A single proline sits in a loop of this site, alongside strands that mix valines with acidic and basic side chains. The target is the bifunctional N-acetylglucosamine-1-phosphate uridyltransferase/glucosamine-1-phosphate acetyltransferase of Haemophilus influenzae, and the binder is a 113-residue nanobody.

The portion of the target used here: MIYDPARFDLRGTLEHGKDVEIDVNVIIEGSVKLGDRVKIGAGCVLKNVVIGNDVEIKPYSVLEDSVVGEKAAIGPFSRLRPGAELAAETHVGNFVEIKNLSLVKVLKLII

The starting nanobody: QVQLQESGGGLVQPGGSLRLSCAASGTDAIFRYAGWYRQAPGKERELVASINSEDSTYYAESVEGRFTISRDNVKNTLYLQMNSLKPEDTAMYYCRDYWTDSWGQGTQVTVSS

Structure prediction before any mutation:
Amino acid sequence: MIYDPARFDLRGTLEHGKDVEIDVNVIIEGSVKLGDRVKIGAGCVLKNVVIGNDVEIKPYSVLEDSVVGEKAAIGPFSRLRPGAELAAETHVGNFVEIKNLSLVKVLKLII
Amino acid sequence: QVQLQESGGGLVQPGGSLRLSCAASGTDAIFRYAGWYRQAPGKERELVASINSEDSTYYAESVEGRFTISRDNVKNTLYLQMNSLKPEDTAMYYCRDYWTDSWGQGTQVTVSS
């Protein structure tokens, strides 16, 4: 479900599973894959990302060239930079930036 | 569904080279976002290299400058060129297609004199 299609900016390709929810002011660039039951909060930007099932991406998060394991929770206001890969069930908190990490290191920084 | 099959592993001396291949077959069998992983005995599986839909690449620090990931979507094949191999590169190597969440069965690479 897309909450407001007039405020959804699809600039690339989107492939998605069932029961996906996309809030307002979301921008999709490049090639994006969403699993089942993914929730994308308002103001998110996703570019060239693959998102597993049951992931929640909270508002104003920016994900680029990254992979997110199933059941992960990201944001709000988090940044995944190119090369980030989050393991299943990883939680990335507010104002956290993940850069160039394979598989693992969840940084909990609140700024 | 996509099925992945690795090949090209084997025994090689230190300083040698190998080229791994991962062939994709089935529905939607092209590599959009894919990578190579390895698992040495007694260690956790680690990401070695990945390539996204725009040909941007990532390499683990331990292999950067020595390994090159590439793909050929006419042949639906993902490659890993491994140069200047070290004993520490000994592992089972797996390809993964993130788009379909598919894994290969693995191919063994052994670097030993």

Every structure is a model, and every effect on binding is predicted from such models rather than measured. Numbering runs sequentially along each chain, not by an antibody scheme. Each design changes the template, the best nanobody so far. The first template is the starting sequence, which has no reliable placement on the target.

Under methionine in place of Tyr33, in CDR1, predicted binding is better. The nanobody now settles into a defined position, with Met33 against the target's Asn48, Val49 and Val50. A flexible, nonpolar side chain plausibly suits this patch, though the start offers no contacts for comparison. This design becomes the template.

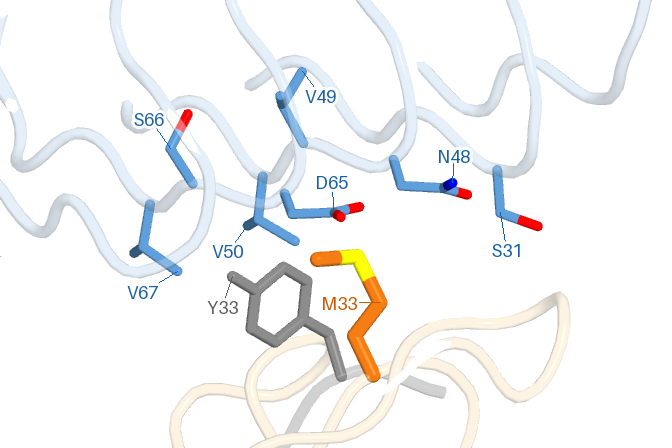
Methionine in place of Tyr33 near target Asn48, Val49 and Val50, with the old side chain gray, the new one orange and target residues blue. Only one of the repeated predictions is pictured each time, with dashes for its possible hydrogen bonds; a bond that most other predictions lack is treated as absent in the text.

The computed outcome of arginine in place of Tyr98 and leucine in place of Trp99, both in CDR3, is essentially no change. Tyr98 rests on target Val67, whereas Arg98 only grazes that area. Leu99 keeps a backbone hydrogen bond to target Lys33 but gives up tryptophan's hydrogen bond to Glu15 and its broad packing across the strands. Binder Met33 gains contact with target Ser31. The two changes may offset each other, and the template stays.

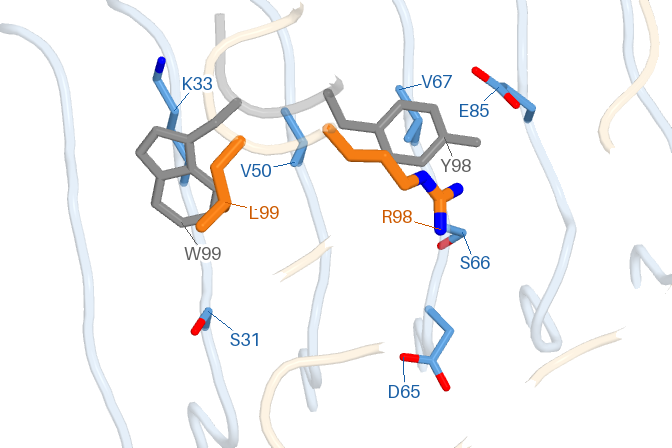
Arginine in place of Tyr98 and leucine in place of Trp99, near target Lys33, Val67 and Glu85.

With serine in place of Arg96, in CDR3, predicted binding weakens sharply. Arg96 forms a salt bridge with target Glu85, and the serine design cannot be placed reliably. This template seems to depend on a positive charge reaching Glu85, so Arg96 stays.

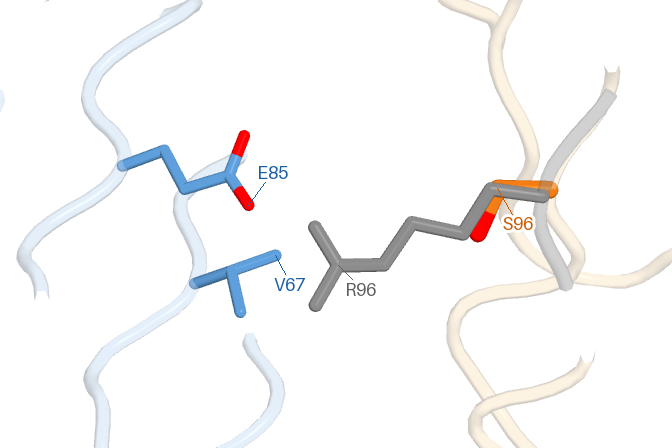
Serine in place of Arg96, with target Val67 and Glu85.

Bottom line on valine in place of Met33: much poorer predicted binding. Methionine's packing on target Asn48, Val49 and Val50 gives way to an uncertain arrangement. Valine is nonpolar too, but it is short and branched and may not span the gap. The change is dropped.

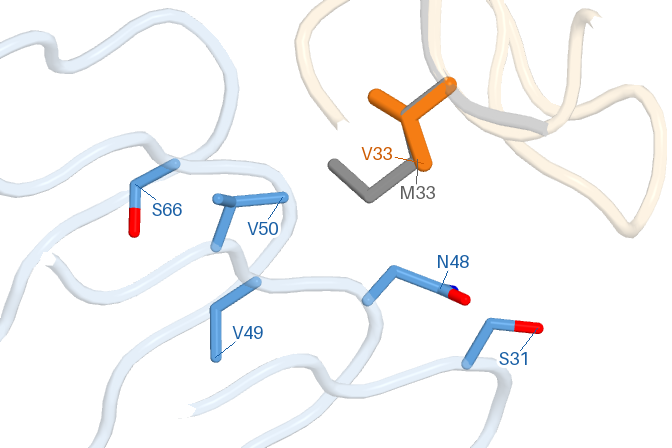
Valine in place of Met33, laid onto the template's pose beside target Asn48, Val49 and Val50.

Under aspartate in place of Asn52, in CDR2, and tyrosine in place of Arg96, modelled binding is far worse. In the template, Asn52 lies against target Asn48 and hydrogen-bonds to Asp65, while binder Arg96 pairs with target Glu85. The new design finds no dependable position and is set aside. Repulsion from Asp65 or loss of the salt bridge could each be responsible.

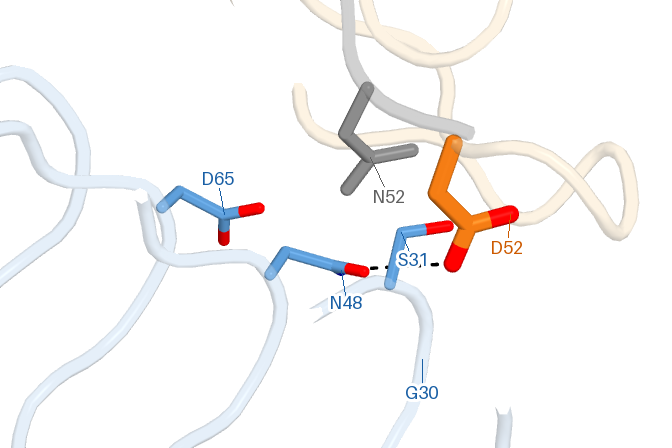
Aspartate in place of Asn52, near target Asn48 and Asp65.

The predicted outcome of threonine in place of Tyr58, in CDR2, is little or no change. Tyrosine covers the target's Pro82, Gly83 and Asn100 and hydrogen-bonds to the last, while threonine just brushes Pro82. Binder Asn52 gains packing on target Asp65, but the contacts do not clearly explain why losing the ring costs so little. The template stays.

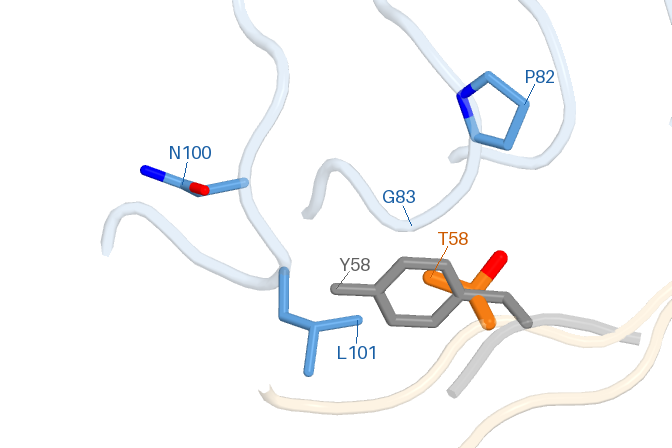
Threonine in place of Tyr58, beside target Pro82, Gly83 and Asn100.

With arginine in place of Tyr98 on its own, predicted binding improves. Arginine preserves the packing on target Val67 and adds a salt bridge to Glu85, apparently outweighing the loss of binder Trp99's hydrogen bond to target Glu15. This suggests that leucine at binder position 99 cancels a benefit in the earlier pair. Arg98 is carried forward.

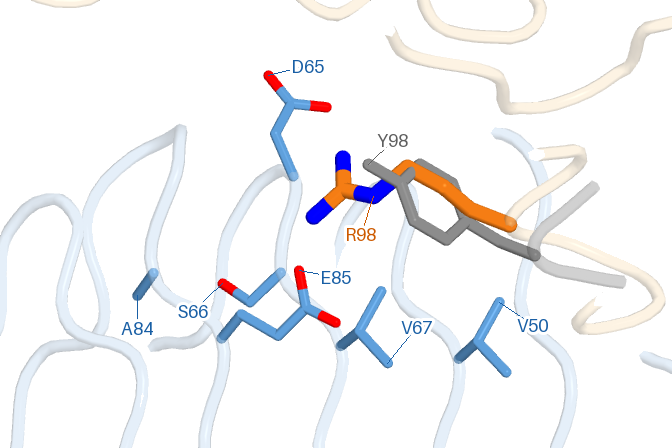
Arginine in place of Tyr98, near target Val50, Val67 and Glu85.

Bottom line on phenylalanine in place of Tyr58 and alanine in place of Arg96: improved binding in the model. Phe58 covers target Pro82, Gly83 and Asn100 as tyrosine does. Ala96 makes no lasting contact, so its salt bridge to target Glu85 is gone, probably tolerable because binder Arg98 now supplies one. Elsewhere, binder Arg32 gains a salt bridge to target Glu15, Met33 reaches target Asp65, and Ser53 loses a hydrogen bond to target Asn48. Neither change can be credited alone, and both enter the template.

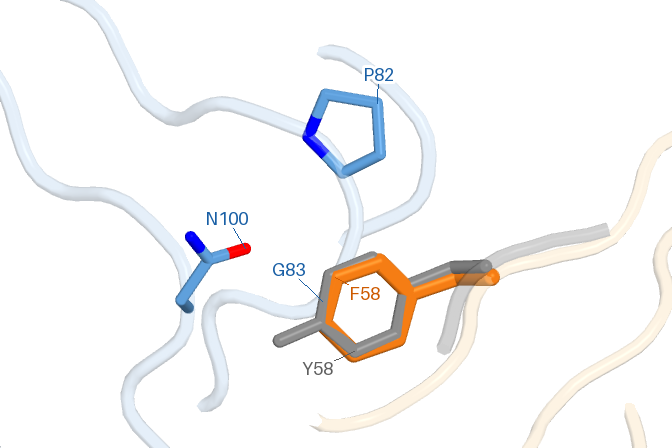
Phenylalanine in place of Tyr58, beside target Pro82, Gly83 and Asn100.

Under asparagine in place of Ser53 and aspartate in place of Glu54, both in CDR2, expected binding is worse. Asn53 retains serine's hydrogen bond to target Ser31, but the shorter Asp54 loses glutamate's hydrogen bond to target Asn48 and hardly reaches it. The salt bridge from binder Arg32 to target Glu15 also disappears. Neither change is kept.

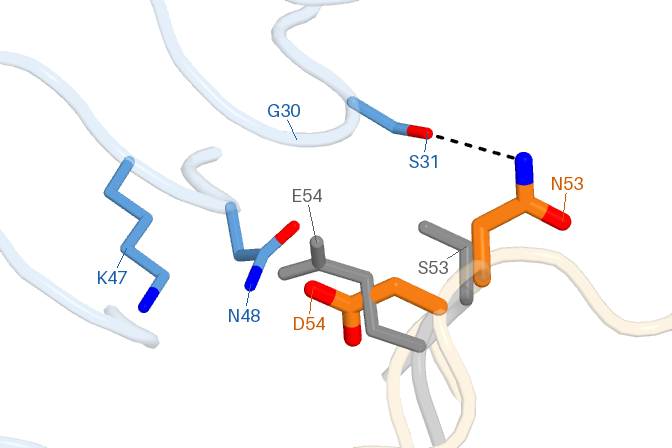
Asparagine in place of Ser53 and aspartate in place of Glu54, near target Ser31 and Asn48.

The computed outcome of asparagine in place of Ser53 alone is a loss. Again the hydrogen bond to target Ser31 survives while binder Arg32 parts from target Glu15, so that effect does not require Asp54. The larger side chain may shift how the neighbouring loops sit. Ser53 stays.

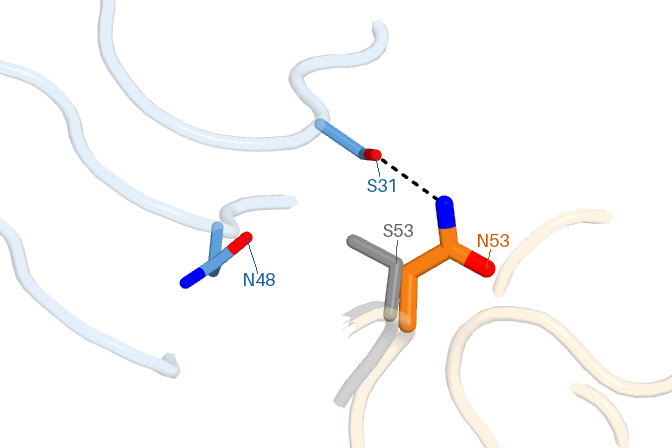
Asparagine in place of Ser53, with target Ser31 and Asn48.

With lysine in place of Arg32, in CDR1, and tyrosine in place of Phe58, predicted binding holds about steady. Lysine maintains the salt bridge to target Glu15, suggesting that either positive side chain can serve. Tyr58 lies on target Pro82 and Gly83 but lacks phenylalanine's contact with Asn100. The template is unchanged.

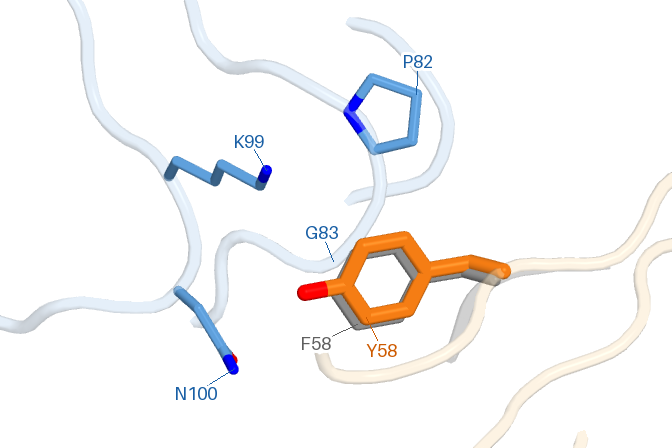
Tyrosine in place of Phe58, near target Pro82, Gly83, Lys99 and Asn100.

Bottom line on tyrosine in place of both Phe58 and Arg98: far poorer predicted binding. The design has no trustworthy placement and is dropped. Tyrosine at binder position 58 is tolerated in earlier designs, so suspicion falls on removing Arg98, which rests on target Val67 and pairs with Glu85. With alanine at binder position 96, no arginine is left for that acid.

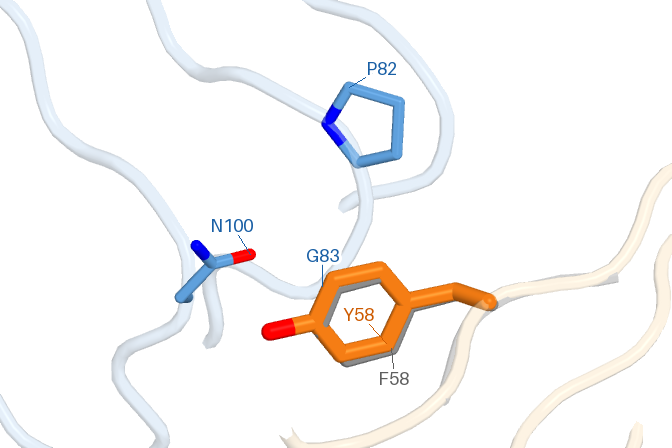
Tyrosine in place of Phe58, laid onto the template's pose by target Pro82, Gly83 and Asn100.

Under tyrosine in place of Met33 and glycine in place of Ser56, in CDR2, modelled binding is better. Tyr33 keeps methionine's contacts with target Asn48, Val50 and Asp65, extends to Val67 and hydrogen-bonds to the Asp65 backbone. Binder position 56 makes no steady contact before or after, while Glu54 gains packing on target Gly30. Tyrosine is the starting residue, so its value seems to depend on its surroundings, although glycine may also help through loop shape. Both changes join the template.

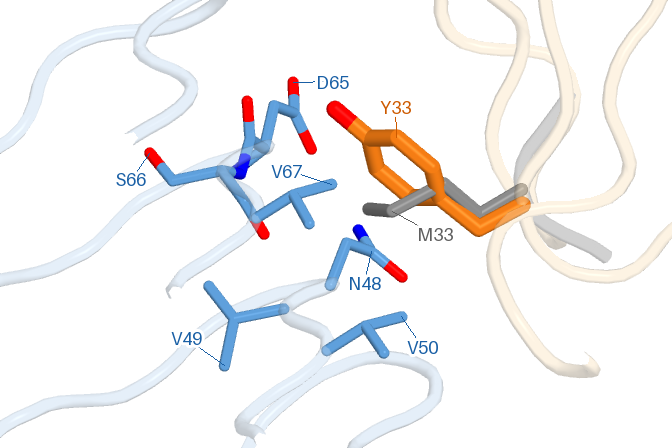
Tyrosine in place of Met33, among target Asn48, Val50, Asp65 and Val67.

The predicted outcome of tyrosine in place of Phe58 and proline in place of Arg98 is a large loss. The template's contacts, from Phe58 to the target's Pro82 loop and from Arg98 to target Val67 and Glu85, give way to an unsettled complex. Proline removes the charge and constrains the backbone, making it the likelier cause. Both changes are dropped.

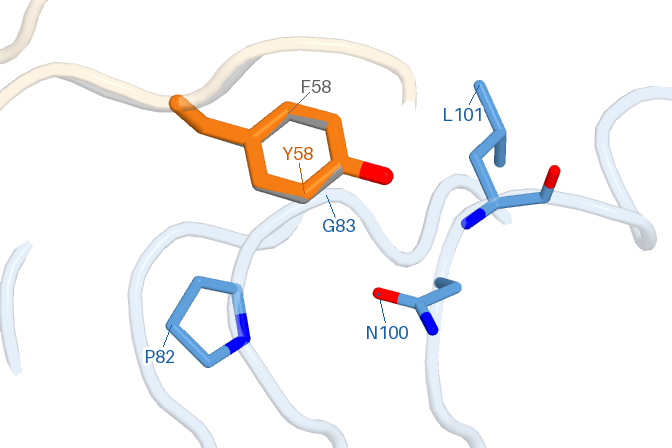
Tyrosine in place of Phe58, overlaid on the template's pose near target Pro82, Gly83 and Asn100.

With valine in place of Arg98 and glutamine in place of Trp99, computed binding weakens greatly. No reliable pose emerges. Valine cannot form arginine's salt bridge to target Glu85, and glutamine lacks the broad ring that lies across target Glu15, Ser31, Val32 and Lys33. Their shares of the loss cannot be separated, and the template stays.

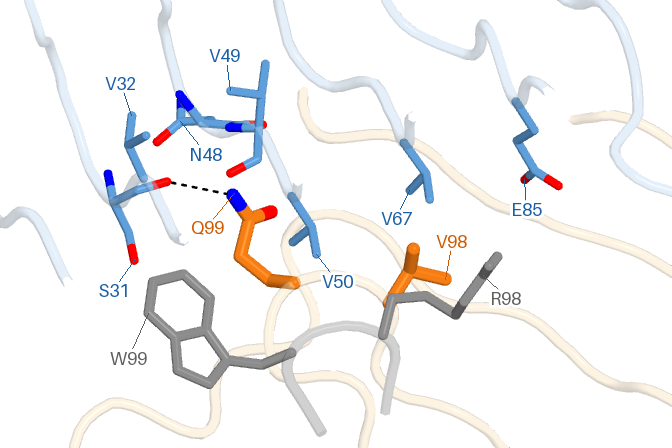
Valine in place of Arg98 and glutamine in place of Trp99, near target Ser31, Val32, Val67 and Glu85.

Bottom line on methionine in place of Phe58: poorer predicted binding. Methionine still touches target Pro82 and Gly83 but loses Asn100, and binder Glu54 comes off target Gly30. A flat ring may fit here better than a flexible chain, though threonine's neutral result on an earlier template argues against a strict need for one. Phe58 stays.

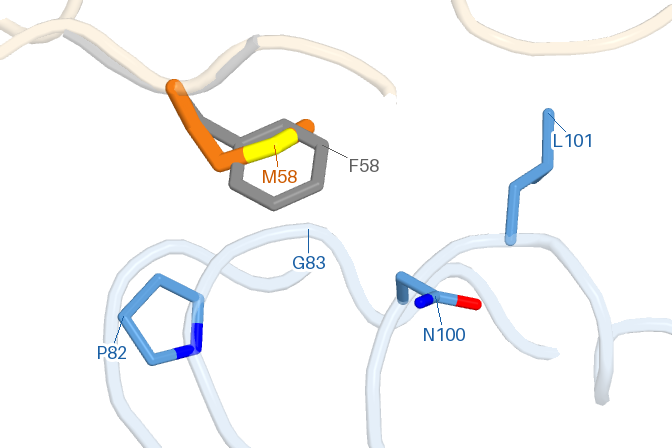
Methionine in place of Phe58, beside target Pro82, Gly83 and Asn100.

Under serine in place of Asn52, expected binding is worse. Serine sits against target Asn48 and Asp65 without asparagine's hydrogen bond to Asp65. New packing by binder Tyr33, Leu47 and Glu54, on target Ser66, Glu85 and Asn48 respectively, apparently does not make up for that bond. Asn52 stays.

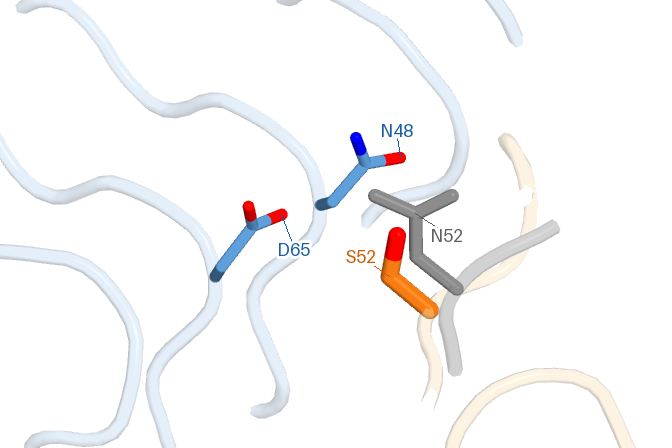
Serine in place of Asn52, with target Asn48 and Asp65.

The modelled outcome of glycine in place of Arg98 is a severe loss. Without the side chain that meets target Val67 and Glu85, the nanobody has no convincing position. This single change supports the importance of Arg98, though added loop flexibility may contribute. The template stays.

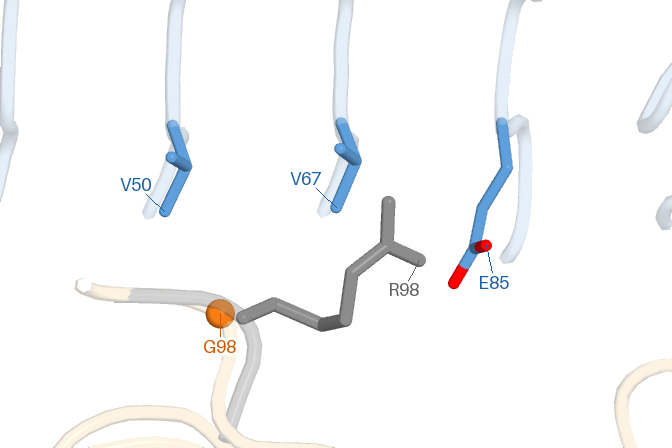
Glycine in place of Arg98, laid onto the template's pose near target Val50, Val67 and Glu85.

With threonine in place of Ser53 and tryptophan in place of Phe58, predicted binding weakens. Thr53 keeps the hydrogen bond to target Ser31, packs against it and adds a bond to Asn48. Trp58 keeps phenylalanine's packing and adds a hydrogen bond to the backbone of target Pro82. These richer contacts do not explain the loss, and neither change is kept.

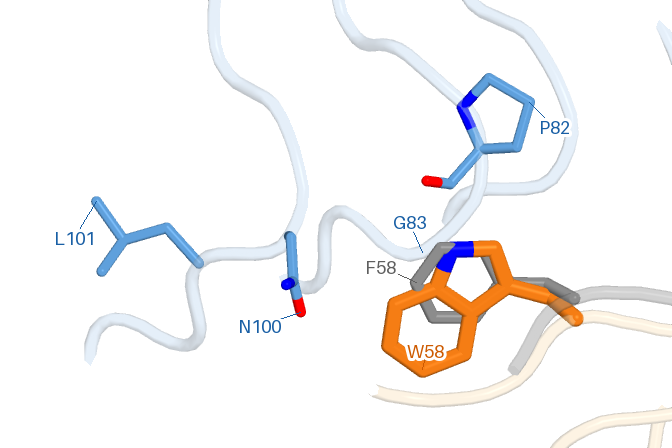
Tryptophan in place of Phe58, beside target Pro82, Gly83 and Asn100.

The best design overall is the last template: QVQLQESGGGLVQPGGSLRLSCAASGTDAIFRYAGWYRQAPGKERELVASINSEDGTFYAESVEGRFTISRDNVKNTLYLQMNSLKPEDTAMYYCADRWTDSWGQGTQVTVSS

It differs from the start by glycine in place of Ser56, phenylalanine in place of Tyr58, alanine in place of Arg96 and arginine in place of Tyr98. Its predicted binding is far better than the start's, and the modelled interface carries moderate confidence.

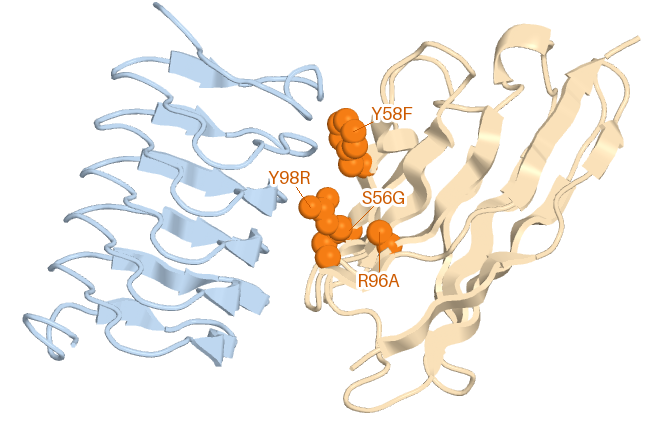
The whole final complex, with the target pale blue, the binder pale orange and the side chains that differ from the start as orange spheres.

The predictions favor, above all, a CDR3 arginine that reaches target Glu85, best placed at binder position 98, where it also lies on target Val67. They favor a positive side chain at binder position 32 for target Glu15, and tryptophan at 99 to cover the target strand from Ser31 to Lys33. Binder position 33 suits a long or aromatic side chain over target Asn48 and Val50, with tyrosine in the best design. In CDR2, the preferred set is Asn52 bonding to target Asp65, a small Ser53 at target Ser31, Glu54 reaching target Asn48 and Phe58 over the target's Pro82 loop. The binder's framework residues Tyr37 and Leu47 also touch target Glu85 and Gly83 respectively, but are untested.

The predictions disfavor leaving target Glu85 without a positive partner. In the binder, they also count against valine at 33, serine at 52, asparagine at 53 and methionine at 58, and they give no assurance that larger side chains with more contacts make a better design.